# Antibody variants against a Rothia chemotaxis protein

The target was a chemotaxis protein from Rothia, and the binder was an antibody Fv.

Target sequence: MSNPVDSRQTVYGIPENIAYVHSEEFAKYSPTATYLANLANGELSVLQDSASIIWSIFEDPMSLQDAIDVLCEMYEQPIETMGPQIEGFIPELLSKGLLEAR

Starting design: VH: QVQLQQSGPRLVRPSQTLSLTCAISGDSIKRGRKEWSWIRQSPSRGLEWLGRTSYRGKWYDDYAVSVKSRITVNPDTSRNQFTLQLNSVTPEDTALYYCARSLKRVRYKPGVFHYWGQGTLVTVSS VL: QSALTQPASVSGSPGQSITISCTGTSSDVGRLYSISWYQQHPDKAPKVLLYEDGFRRSGVSSRFSGSKSGNTASLTISGLQAEDQADYHCSSLDDDDRVVFGGGTKLTVL

Co-folded model of the target and the binder:
């Protein structure tokens, strides 16, 4: 009857220990990137291009499904094509401590 | 598919409140990074964005400077619609009014109005 | 306040190419970013054609293209057709992320 909780219904947000700045803070028309620092351990990371955009959607915590819907509309791509790609990126962000389940 | 259906009176007297409703089907007013706007069009001023409401943990509103003192855009989640209220109207508020949906920009990219209502011509006169 | 300036009217013959300009009115607008273009036929709502300075909405003909240089953005329509006769509006954001439209351009196909 009922299935396990769908992982796309999980809400993600950005951990409080992540400090970040978007490349647009330096120059409005700069190439898309986000520079991140984990304040707990000092690790530095850079997200470029679509990785920066996908990660930054979660500045407003939202479910993975909602994020997929917004991103697919933004890129004018079918959810069947882009949804799995976005979903597959989430474990990498979680493992690097750049995203957290809420 | 997303559709925006407008309703409301077409004649309003000066000093009264103009009130229009935009009903949403095929989408949810509360989901995603979507922004819900009112835009009007007149021969003398062309297209003029009036304001928007959007949900991000709470409701945020932003209004054009020209109407900021008189405008309210109200979401109604139970009916999946949003309204325009423009107080103290004058004949200069006579225009074709549209509701429209855009995505909330993550950074410095403009909103893109992919979906528009059908338009409501509102006349303000005695 | 900053505004976007478009020519009031432009005309062309079938098969020709035409260009509609959209120019910022202050020095800060010379760094226009992510300009959008809308087509509006009589008695219909505007329809977005291009955004992000030239990205074409799905289903829009490749005859429509956009460019930007300095504080001027341009919409070019190649191979002009009768159904291209419409009003065209450019749009951008001001510094507070409020939407600004140009005054609109009436395209007549002769």
């Amino acid at each position: 009857m009922s299935n396990p909780v769908d992982s796309r219904q999980t809400v993600y947000g950005i951990p409080e220990n992540i400090a970040y700045v978007h490349s647009e803070e330096f120059a409005k028309y700069s190439p898309t990137a986000t520079y991140l620092a984990n304040l707990a351990n000092g690790e530095l990371s850079v997200l470029q291009d679509s990785a920066s955009i996908i990660w930054s959607i979660f500045e407003d915590p939202m479910s993975l499904q909602d994020a997929i819907d917004v991103l697919c509309e933004m890129y004018e791509q079918p959810i069947e094509t882009m949804g799995p790609q976005i979903e597959g990126f989430i474990p990498e962000l979680l493992s690097k401590g750049l995203l957290e389940a809420r | 598919q997303v559709q925006l259906q407008q309703s409301g009176p077409r004649l309003v007297r000066p000093s009264q409140t103009l009130s229009l409703t935009c009903a949403i089907s095929g989408d949810s007013i509360k989901r995603g990074r979507k922004e819900w706007s009112w835009i009007r069009q007149s021969p003398s001023r062309g297209l003029e964005w009036l304001g928007r409401t959007s949900y991000r943990g709470k409701w945020y509103d932003d209004y054009a400077v020209s109407v900021k003192s008189r405008i309210t855009v109200n979401p109604d989640t139970s009916r999946n619609q949003f309204t325009l209220q423009l107080n103290s109207v004058t004949p200069e508020d006579t225009a074709l009014y549209y509701c429209a949906r855009s995505l909330k920009r993550v950074r410095y990219k403009p909103g893109v109005f992919h979906y528009w209502g059908q338009g409501t011509l509102v006349t303000v006169s005695s | 306040q900053s505004a976007l300036t478009q020519p009031a009217s432009v005309s062309g013959s079938p098969g020709q190419s035409i260009t509609i300009s959209c120019t910022g009115t202050s020095s800060d607008v010379g760094r226009l970013y992510s300009i959008s273009w809308y087509q509006q036929h009589p008695d219909k709502a505007p329809k977005v054609l291009l955004y992000e300075d030239g990205f074409r909405r799905s289903g829009v003909s490749s005859r429509f293209s956009g460019s930007k240089s300095g504080n001027t953005a341009s919409l070019t329509i190649s191979g002009l057709q009768a159904e291209d006769q419409a009003d065209y509006h450019c749009s951008s954001l001001d510094d507070d992320d409020r939407v600004v439209f140009g005054g609109g351009t009436k395209l007549t196909v002769l």

The site was largely helical and acidic. Target E24, D60, D66, D69, E73 and E76 supplied negative charge, while target I53, I57, M62, V70 and M74 offered nonpolar surface. Numbering runs sequentially along each chain and follows no antibody scheme. All structures and outcomes were computed predictions, and none was tested by experiment. Each mutant was compared with the template, the best design up to that point.

## CDR-H3 and the light-chain loops

The first mutant combined heavy-chain R101G and R107V with light-chain R31K. Heavy-chain R101 had formed a salt bridge with target E73, and R107 had paired with target E24 and hydrogen-bonded to H22, S52 and S56. Light-chain R31 had grazed target Y29. Predicted binding was essentially unchanged, and the template stayed. The heavy-chain substitutions removed those polar contacts, but the pose shifted and the lysine rested against target Y29, so rearrangement may have compensated.

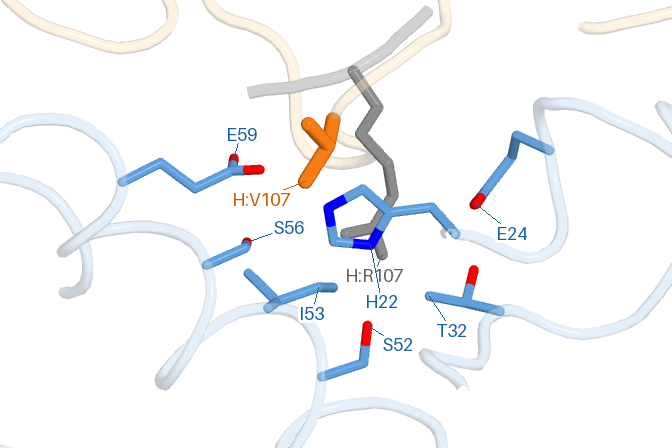
Heavy-chain R107V near target H22, E24 and S56, with the old side chain gray, the new one orange and target residues blue. In every panel, a dashed line is a polar contact in that particular model; the text follows the consensus of the predictions, so the two can differ.

Light-chain L32H and F55R replaced a leucine that brushed target Y29 and a phenylalanine lying against target E76. The predicted gain was large, and this mutant became the template. The histidine made no steady contact and the arginine only skimmed target Y75, which explained little. A charge better suited to the acidic site may have helped, as may new packing of CDR-H3 on target I53 and V70.

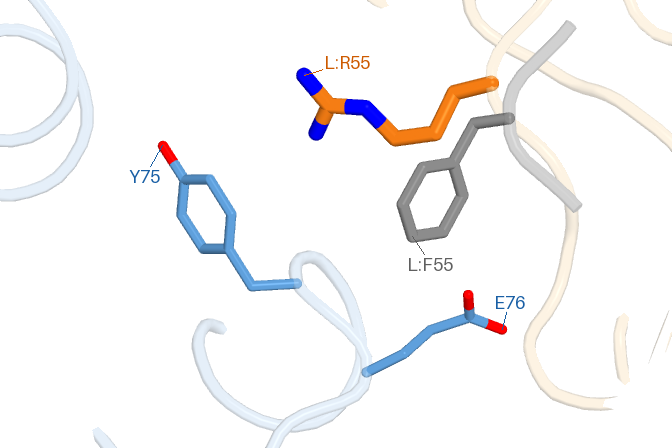
Light-chain F55R beside target Y75 and E76.

In CDR-H3, heavy-chain H114R changed a histidine that scarcely reached target E73. Predicted binding improved, and the substitution was carried forward. Arginine formed salt bridges with target E73 and E76, suggesting that a long, positive side chain suited this acidic pair better than a short, mostly neutral one.

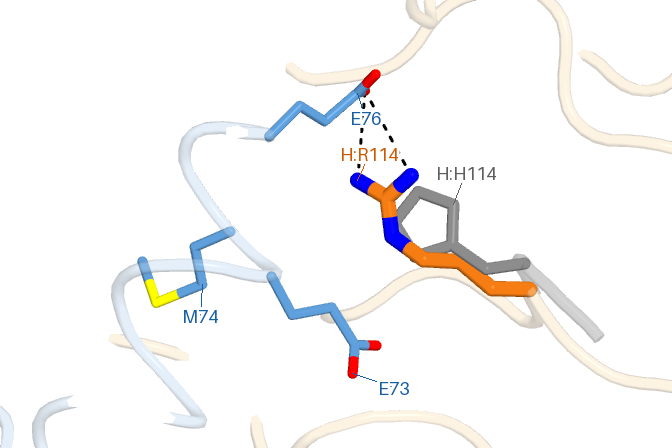
Heavy-chain H114R with target E73, M74 and E76.

Heavy-chain R114K then exchanged that salt-bridging arginine for lysine. With no clear predicted change, the template kept arginine. Lysine lay against target E73 without either bridge, so length and positive charge probably mattered more than exact pairing.

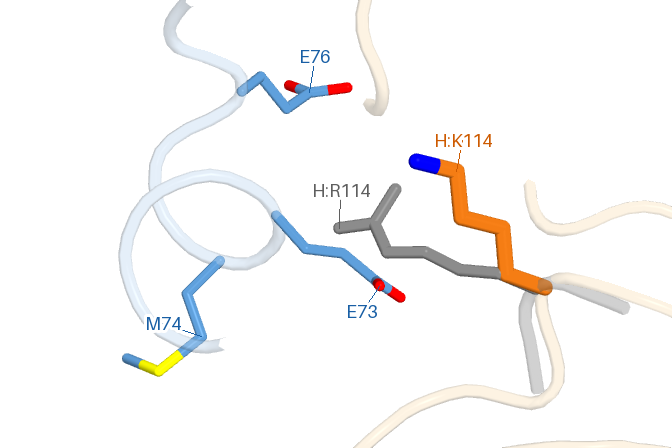
Heavy-chain R114K with target E73, M74 and E76.

Light-chain S58K altered a CDR-L2 residue whose backbone hydrogen-bonded to target E76. Predicted binding held level, and serine was retained. The bond survived, as might be expected of a backbone interaction, and the lysine's added packing on that glutamate apparently contributed little.

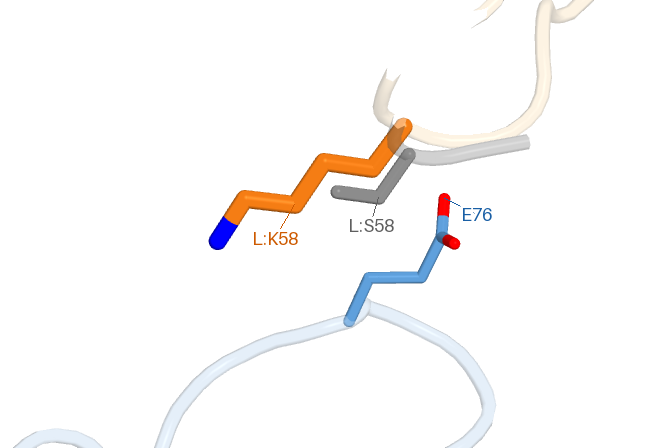
Light-chain S58K next to target E76.

Heavy-chain R107K replaced an arginine that paired with target E24, packed against H22, I53 and S56, and hydrogen-bonded to T34, S52, S56 and the A33 backbone. A large predicted loss followed, and the mutant was dropped. Lysine touched target E24 and bonded to S30 in a shifted pose, while CDR-H1 lost salt bridges to target D60 and D69. The cost may have come from this wider displacement as much as from the local bonds.

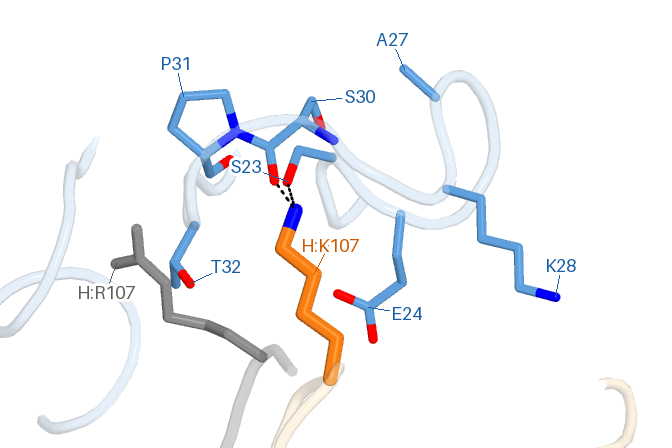
Heavy-chain R107K near target E24, K28 and S30, with the old binder laid onto the new pose.

Its neighbor, heavy-chain Y108, lay against target E24 and E25 and hydrogen-bonded to the latter. Y108H left predicted binding about the same and was not adopted. Histidine bonded to target E24, plausibly trading one polar contact for another.

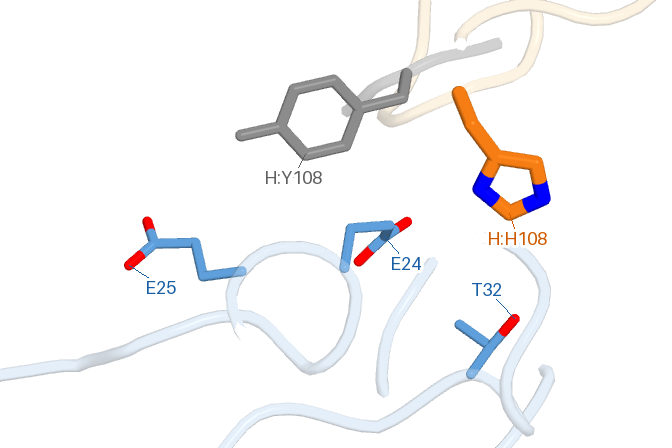
Heavy-chain Y108H with target E24, E25 and T32.

## CDR-H1, CDR-H3 and the target helices

Heavy-chain R33L and P110R came together with light-chain S34G. Only heavy-chain R33 had made steady contacts, pairing with target D60, bonding to the I57 backbone and covering I57, M62 and V70. The result was a predicted gain, and all three entered the template. Leucine kept the nonpolar contacts without the salt bridge, while the other new residues stayed clear of the target. Heavy-chain V106 and K109 gained packing on target S56 and I53, respectively. Leucine plausibly suited this hydrophobic patch, although its contribution was not isolated.

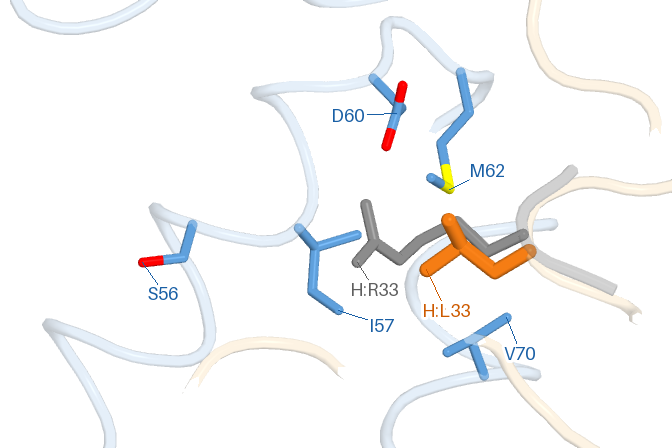
Heavy-chain R33L among target I57, D60, M62 and V70.

The next mutant carried heavy-chain R101H and V106S and light-chain Y51R. The arginine had paired with target E73, the valine had rested on target S56, I57 and M74, and the framework tyrosine had hydrogen-bonded to target E76. Predicted binding was sharply reduced, leaving the template in place. The complex could not be modelled reliably, so the loss of a salt bridge and of nonpolar packing was only a possible explanation.

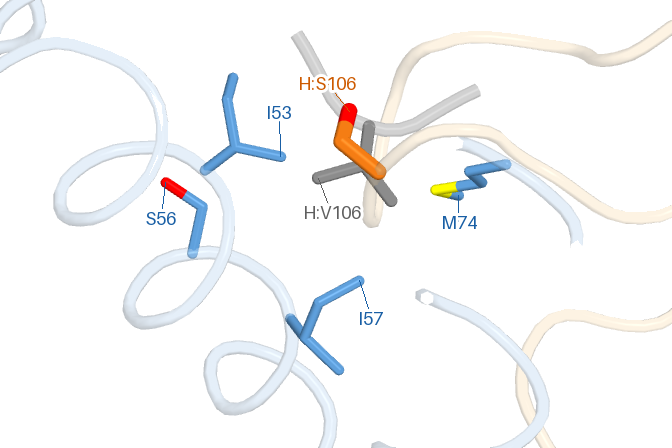
Heavy-chain V106S near target S56, I57 and M74, with the mutant laid onto the template's pose.

Heavy-chain R107N and Y108H changed the arginine bonded to target H22, E24, A33, T34, S52 and S56, and the tyrosine now lying on target T32 and I53. No clear predicted gain or loss resulted, and neither was kept. Asparagine preserved the bonds to target A33 and S52, and histidine bonded to target T32. Heavy-chain R105 and light-chain R31 took over the pairing with target E24, which may have offset the missing charge.

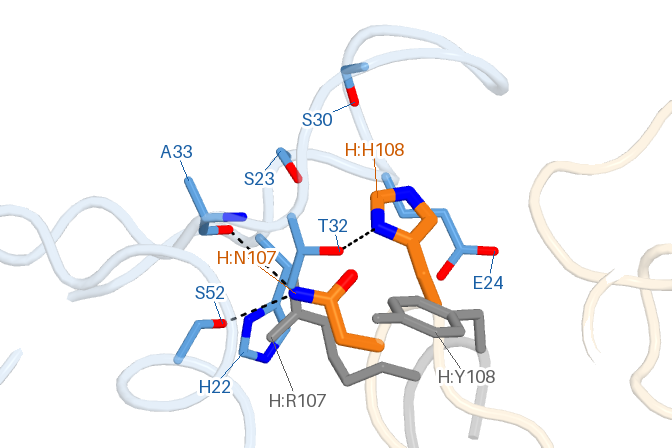
Heavy-chain R107N and Y108H with target E24, T32, A33 and S52.

Heavy-chain L33I and K109L were combined with light-chain R57Y. In the template, the leucine covered target I57, D60, M62 and V70, the lysine lay along target I53, M74 and Y75, and the arginine paired with target E76. The mutant was set aside after a large predicted loss. Isoleucine held only target M62 and V70, the new leucine held only target I53, and the salt bridge disappeared. Thinner contact at all three positions was a likely cause.

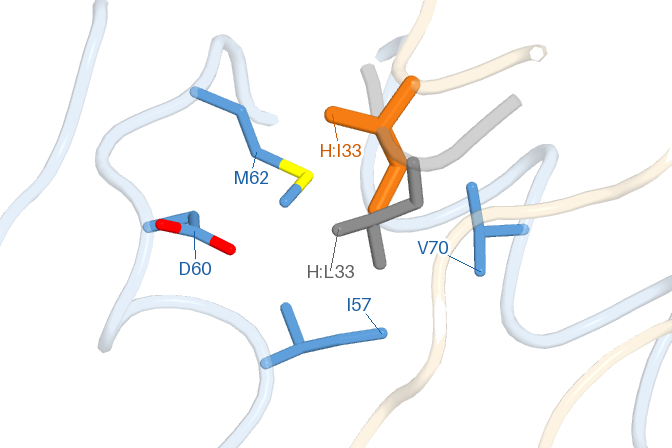
Heavy-chain L33I among target I57, D60, M62 and V70.

Heavy-chain L33K placed a charge on the same patch, alongside light-chain H32L and D97L. The histidine had grazed target K28, and the aspartate had lacked a steady partner. Predicted binding fell steeply, and the template stood. Lysine reached target S56, I57 and M74 in an altered pose, heavy-chain R56 lost its salt bridge to target D60, and neither new leucine engaged the target. Leaving target M62 and V70 may have been costly, though the mutant also reversed part of an earlier favorable pair of substitutions.

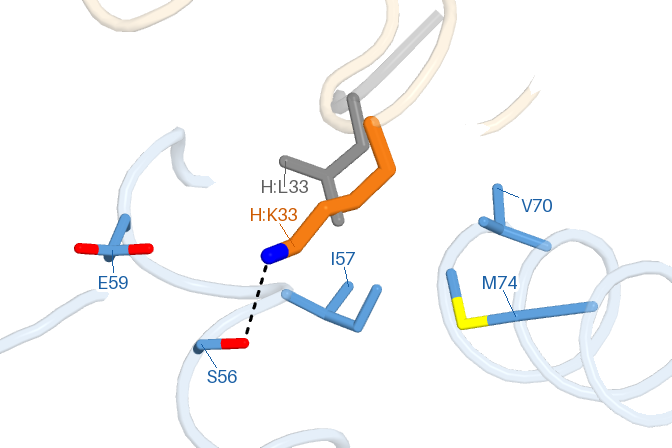
Heavy-chain L33K near target S56, I57 and M74, with the old binder laid onto the new pose.

Heavy-chain Y108P and light-chain H32Y replaced the tyrosine on target T32 and I53 and the histidine near target K28. The predicted loss was large, and both were discarded. The new tyrosine met target Y29, but proline made no lasting contact and its CDR-H3 neighbors lost packing. Since histidine had been tolerated at heavy-chain position 108, proline's constrained backbone may have distorted the loop.

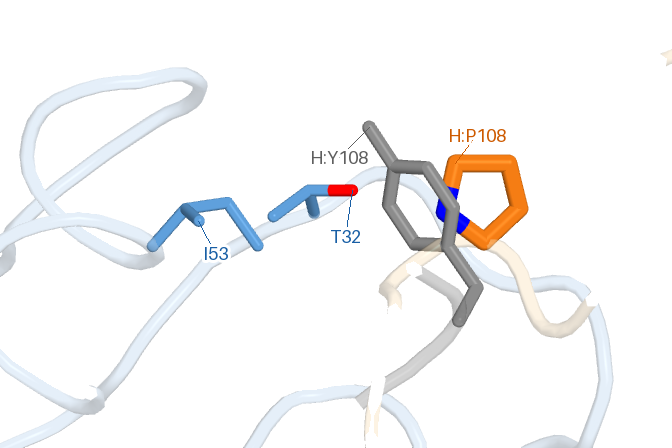
Heavy-chain Y108P beside target T32 and I53.

Heavy-chain L33Y and K104H altered the leucine on the hydrophobic patch and a lysine paired with target D60. Predicted binding was reduced, so neither was retained. Tyrosine kept the leucine's contacts and hydrogen-bonded to target D60, whereas histidine merely brushed target M74. Either the lost salt bridge or the ring's bulk could have been responsible.

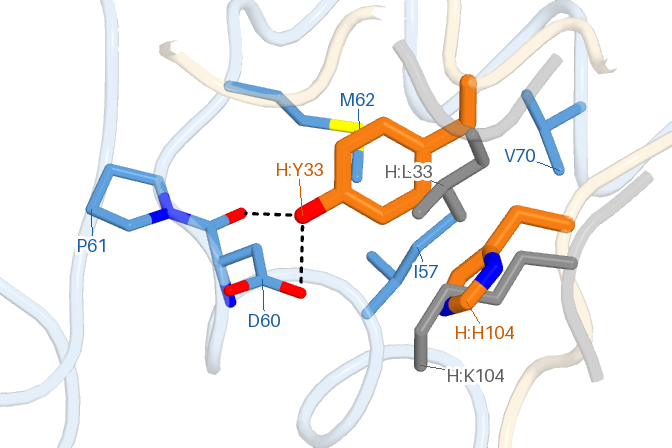
Heavy-chain L33Y and K104H with target I57, D60, M62 and V70.

## CDR-H3 and the flanking charges

Heavy-chain R107K and K109F accompanied light-chain Y33D. The arginine had held the polar network around target E24 and S52, the lysine had lain on target I53, M74 and Y75, and the tyrosine had no stable contact. This mutant showed a predicted loss and went no further. Phenylalanine preserved the packing, and aspartate found no partner. The new lysine kept the salt bridge but lacked bonds to target H22, T34 and S56. Those missing bonds, or a less positive binder facing an acidic site, may have accounted for the result.

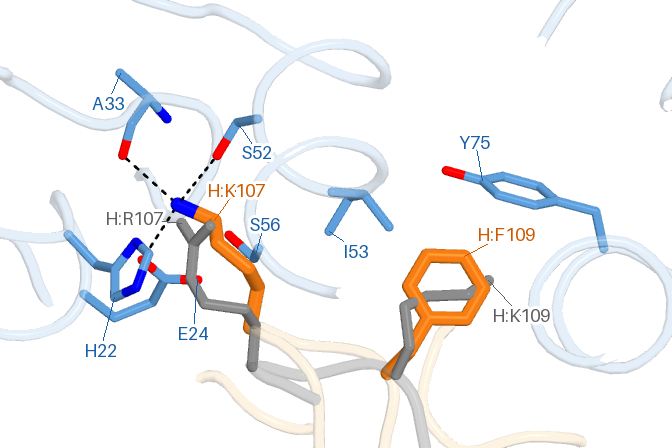
Heavy-chain R107K and K109F with target E24, S52, I53 and Y75.

Heavy-chain R31N and K109I removed an arginine paired with target D66 and D69 and the lysine on target I53, M74 and Y75. Predicted binding was greatly reduced, and the template was kept. Asparagine made no steady contact, and isoleucine no longer reached target Y75. Both substitutions removed positive charge, which probably compounded the lost contacts.

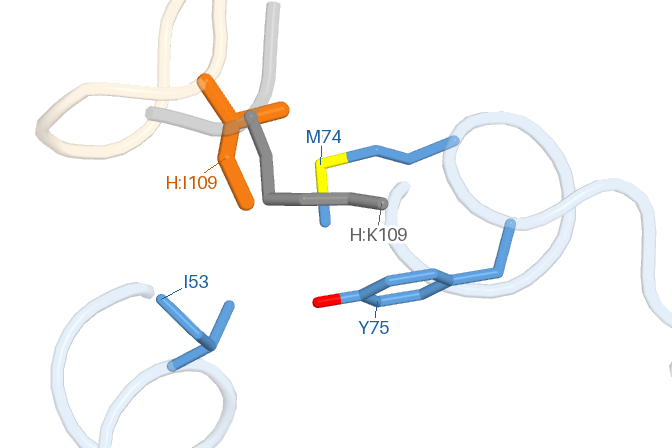
Heavy-chain K109I against target I53, M74 and Y75.

Heavy-chain R31N also appeared with heavy-chain V106S and R114H. The old residues had respectively paired with target D66 and D69, covered target S56, I57 and M74, and touched target E73. Another large predicted loss excluded this mutant. No dependable pose emerged, but removing charge and nonpolar surface together may have left too little to hold the binder in place.

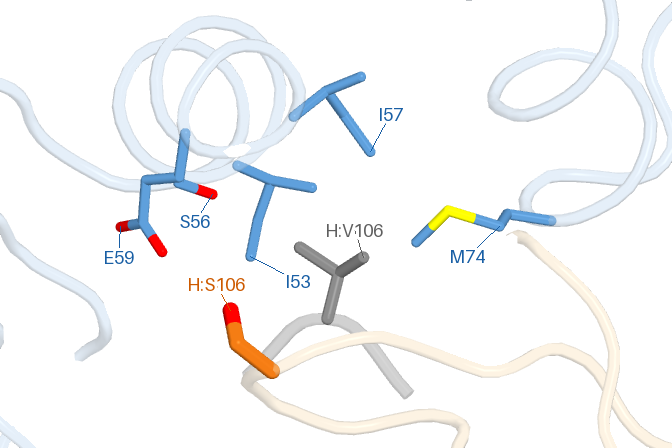
Heavy-chain V106S with target S56, I57 and M74.

Heavy-chain Y108H and light-chain R57N changed the tyrosine on target T32 and I53 and the arginine paired with target E76. Predicted binding was about unchanged, and the template remained. Histidine kept the tyrosine's contacts while asparagine hardly reached the glutamate, suggesting that this salt bridge was dispensable.

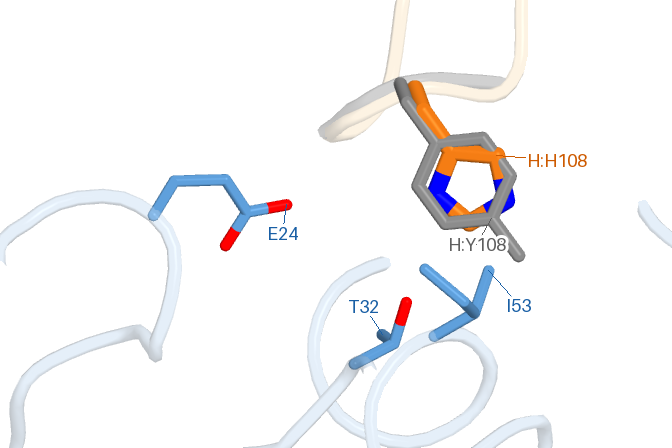
Heavy-chain Y108H with target E24, T32 and I53.

## The interface as a whole

The best design carried heavy-chain R33L, P110R and H114R with light-chain L32H, S34G and F55R. Its predicted binding was greatly improved over the start, and its interface was modelled with confidence.

Final design: VH: QVQLQQSGPRLVRPSQTLSLTCAISGDSIKRGLKEWSWIRQSPSRGLEWLGRTSYRGKWYDDYAVSVKSRITVNPDTSRNQFTLQLNSVTPEDTALYYCARSLKRVRYKRGVFRYWGQGTLVTVSS VL: QSALTQPASVSGSPGQSITISCTGTSSDVGRHYGISWYQQHPDKAPKVLLYEDGRRRSGVSSRFSGSKSGNTASLTISGLQAEDQADYHCSSLDDDDRVVFGGGTKLTVL

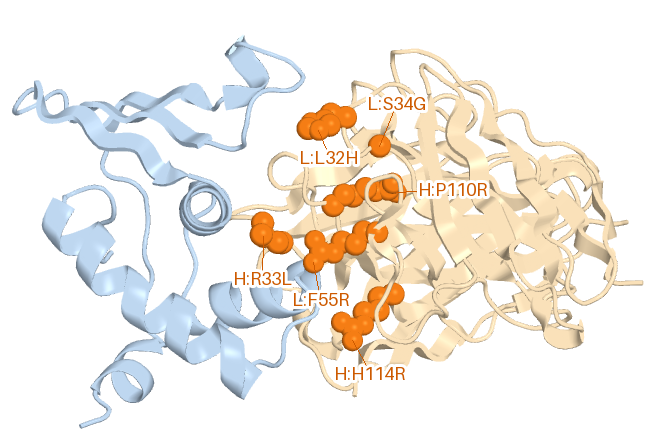
The final complex, with the target pale blue, the binder pale orange and side chains differing from the start as orange spheres.

The predictions favored nonpolar packing surrounded by positive charge. Heavy-chain L33, L103, V106 and the long side chain of K109 covered the target's hydrophobic surface. Around them, heavy-chain R31 met target D66 and D69, heavy-chain R56 and K104 met target D60, and heavy-chain R101 and R114 met target E73, with lysine serving about equally at position 114. Heavy-chain R107 supplied a polar network, although valine and asparagine were tolerated there in combination, and position 108 accepted tyrosine or histidine. Light-chain Y51, R57 and S58 engaged target E76, and the latter two tolerated change.

The clearest substitution to avoid was heavy-chain R107K. With less certainty, because the substitutions came in groups, the predictions also disfavored heavy-chain proline at 108, serine at 106, isoleucine, lysine or tyrosine at 33, and loss of positive charge at 31, 104 or 109.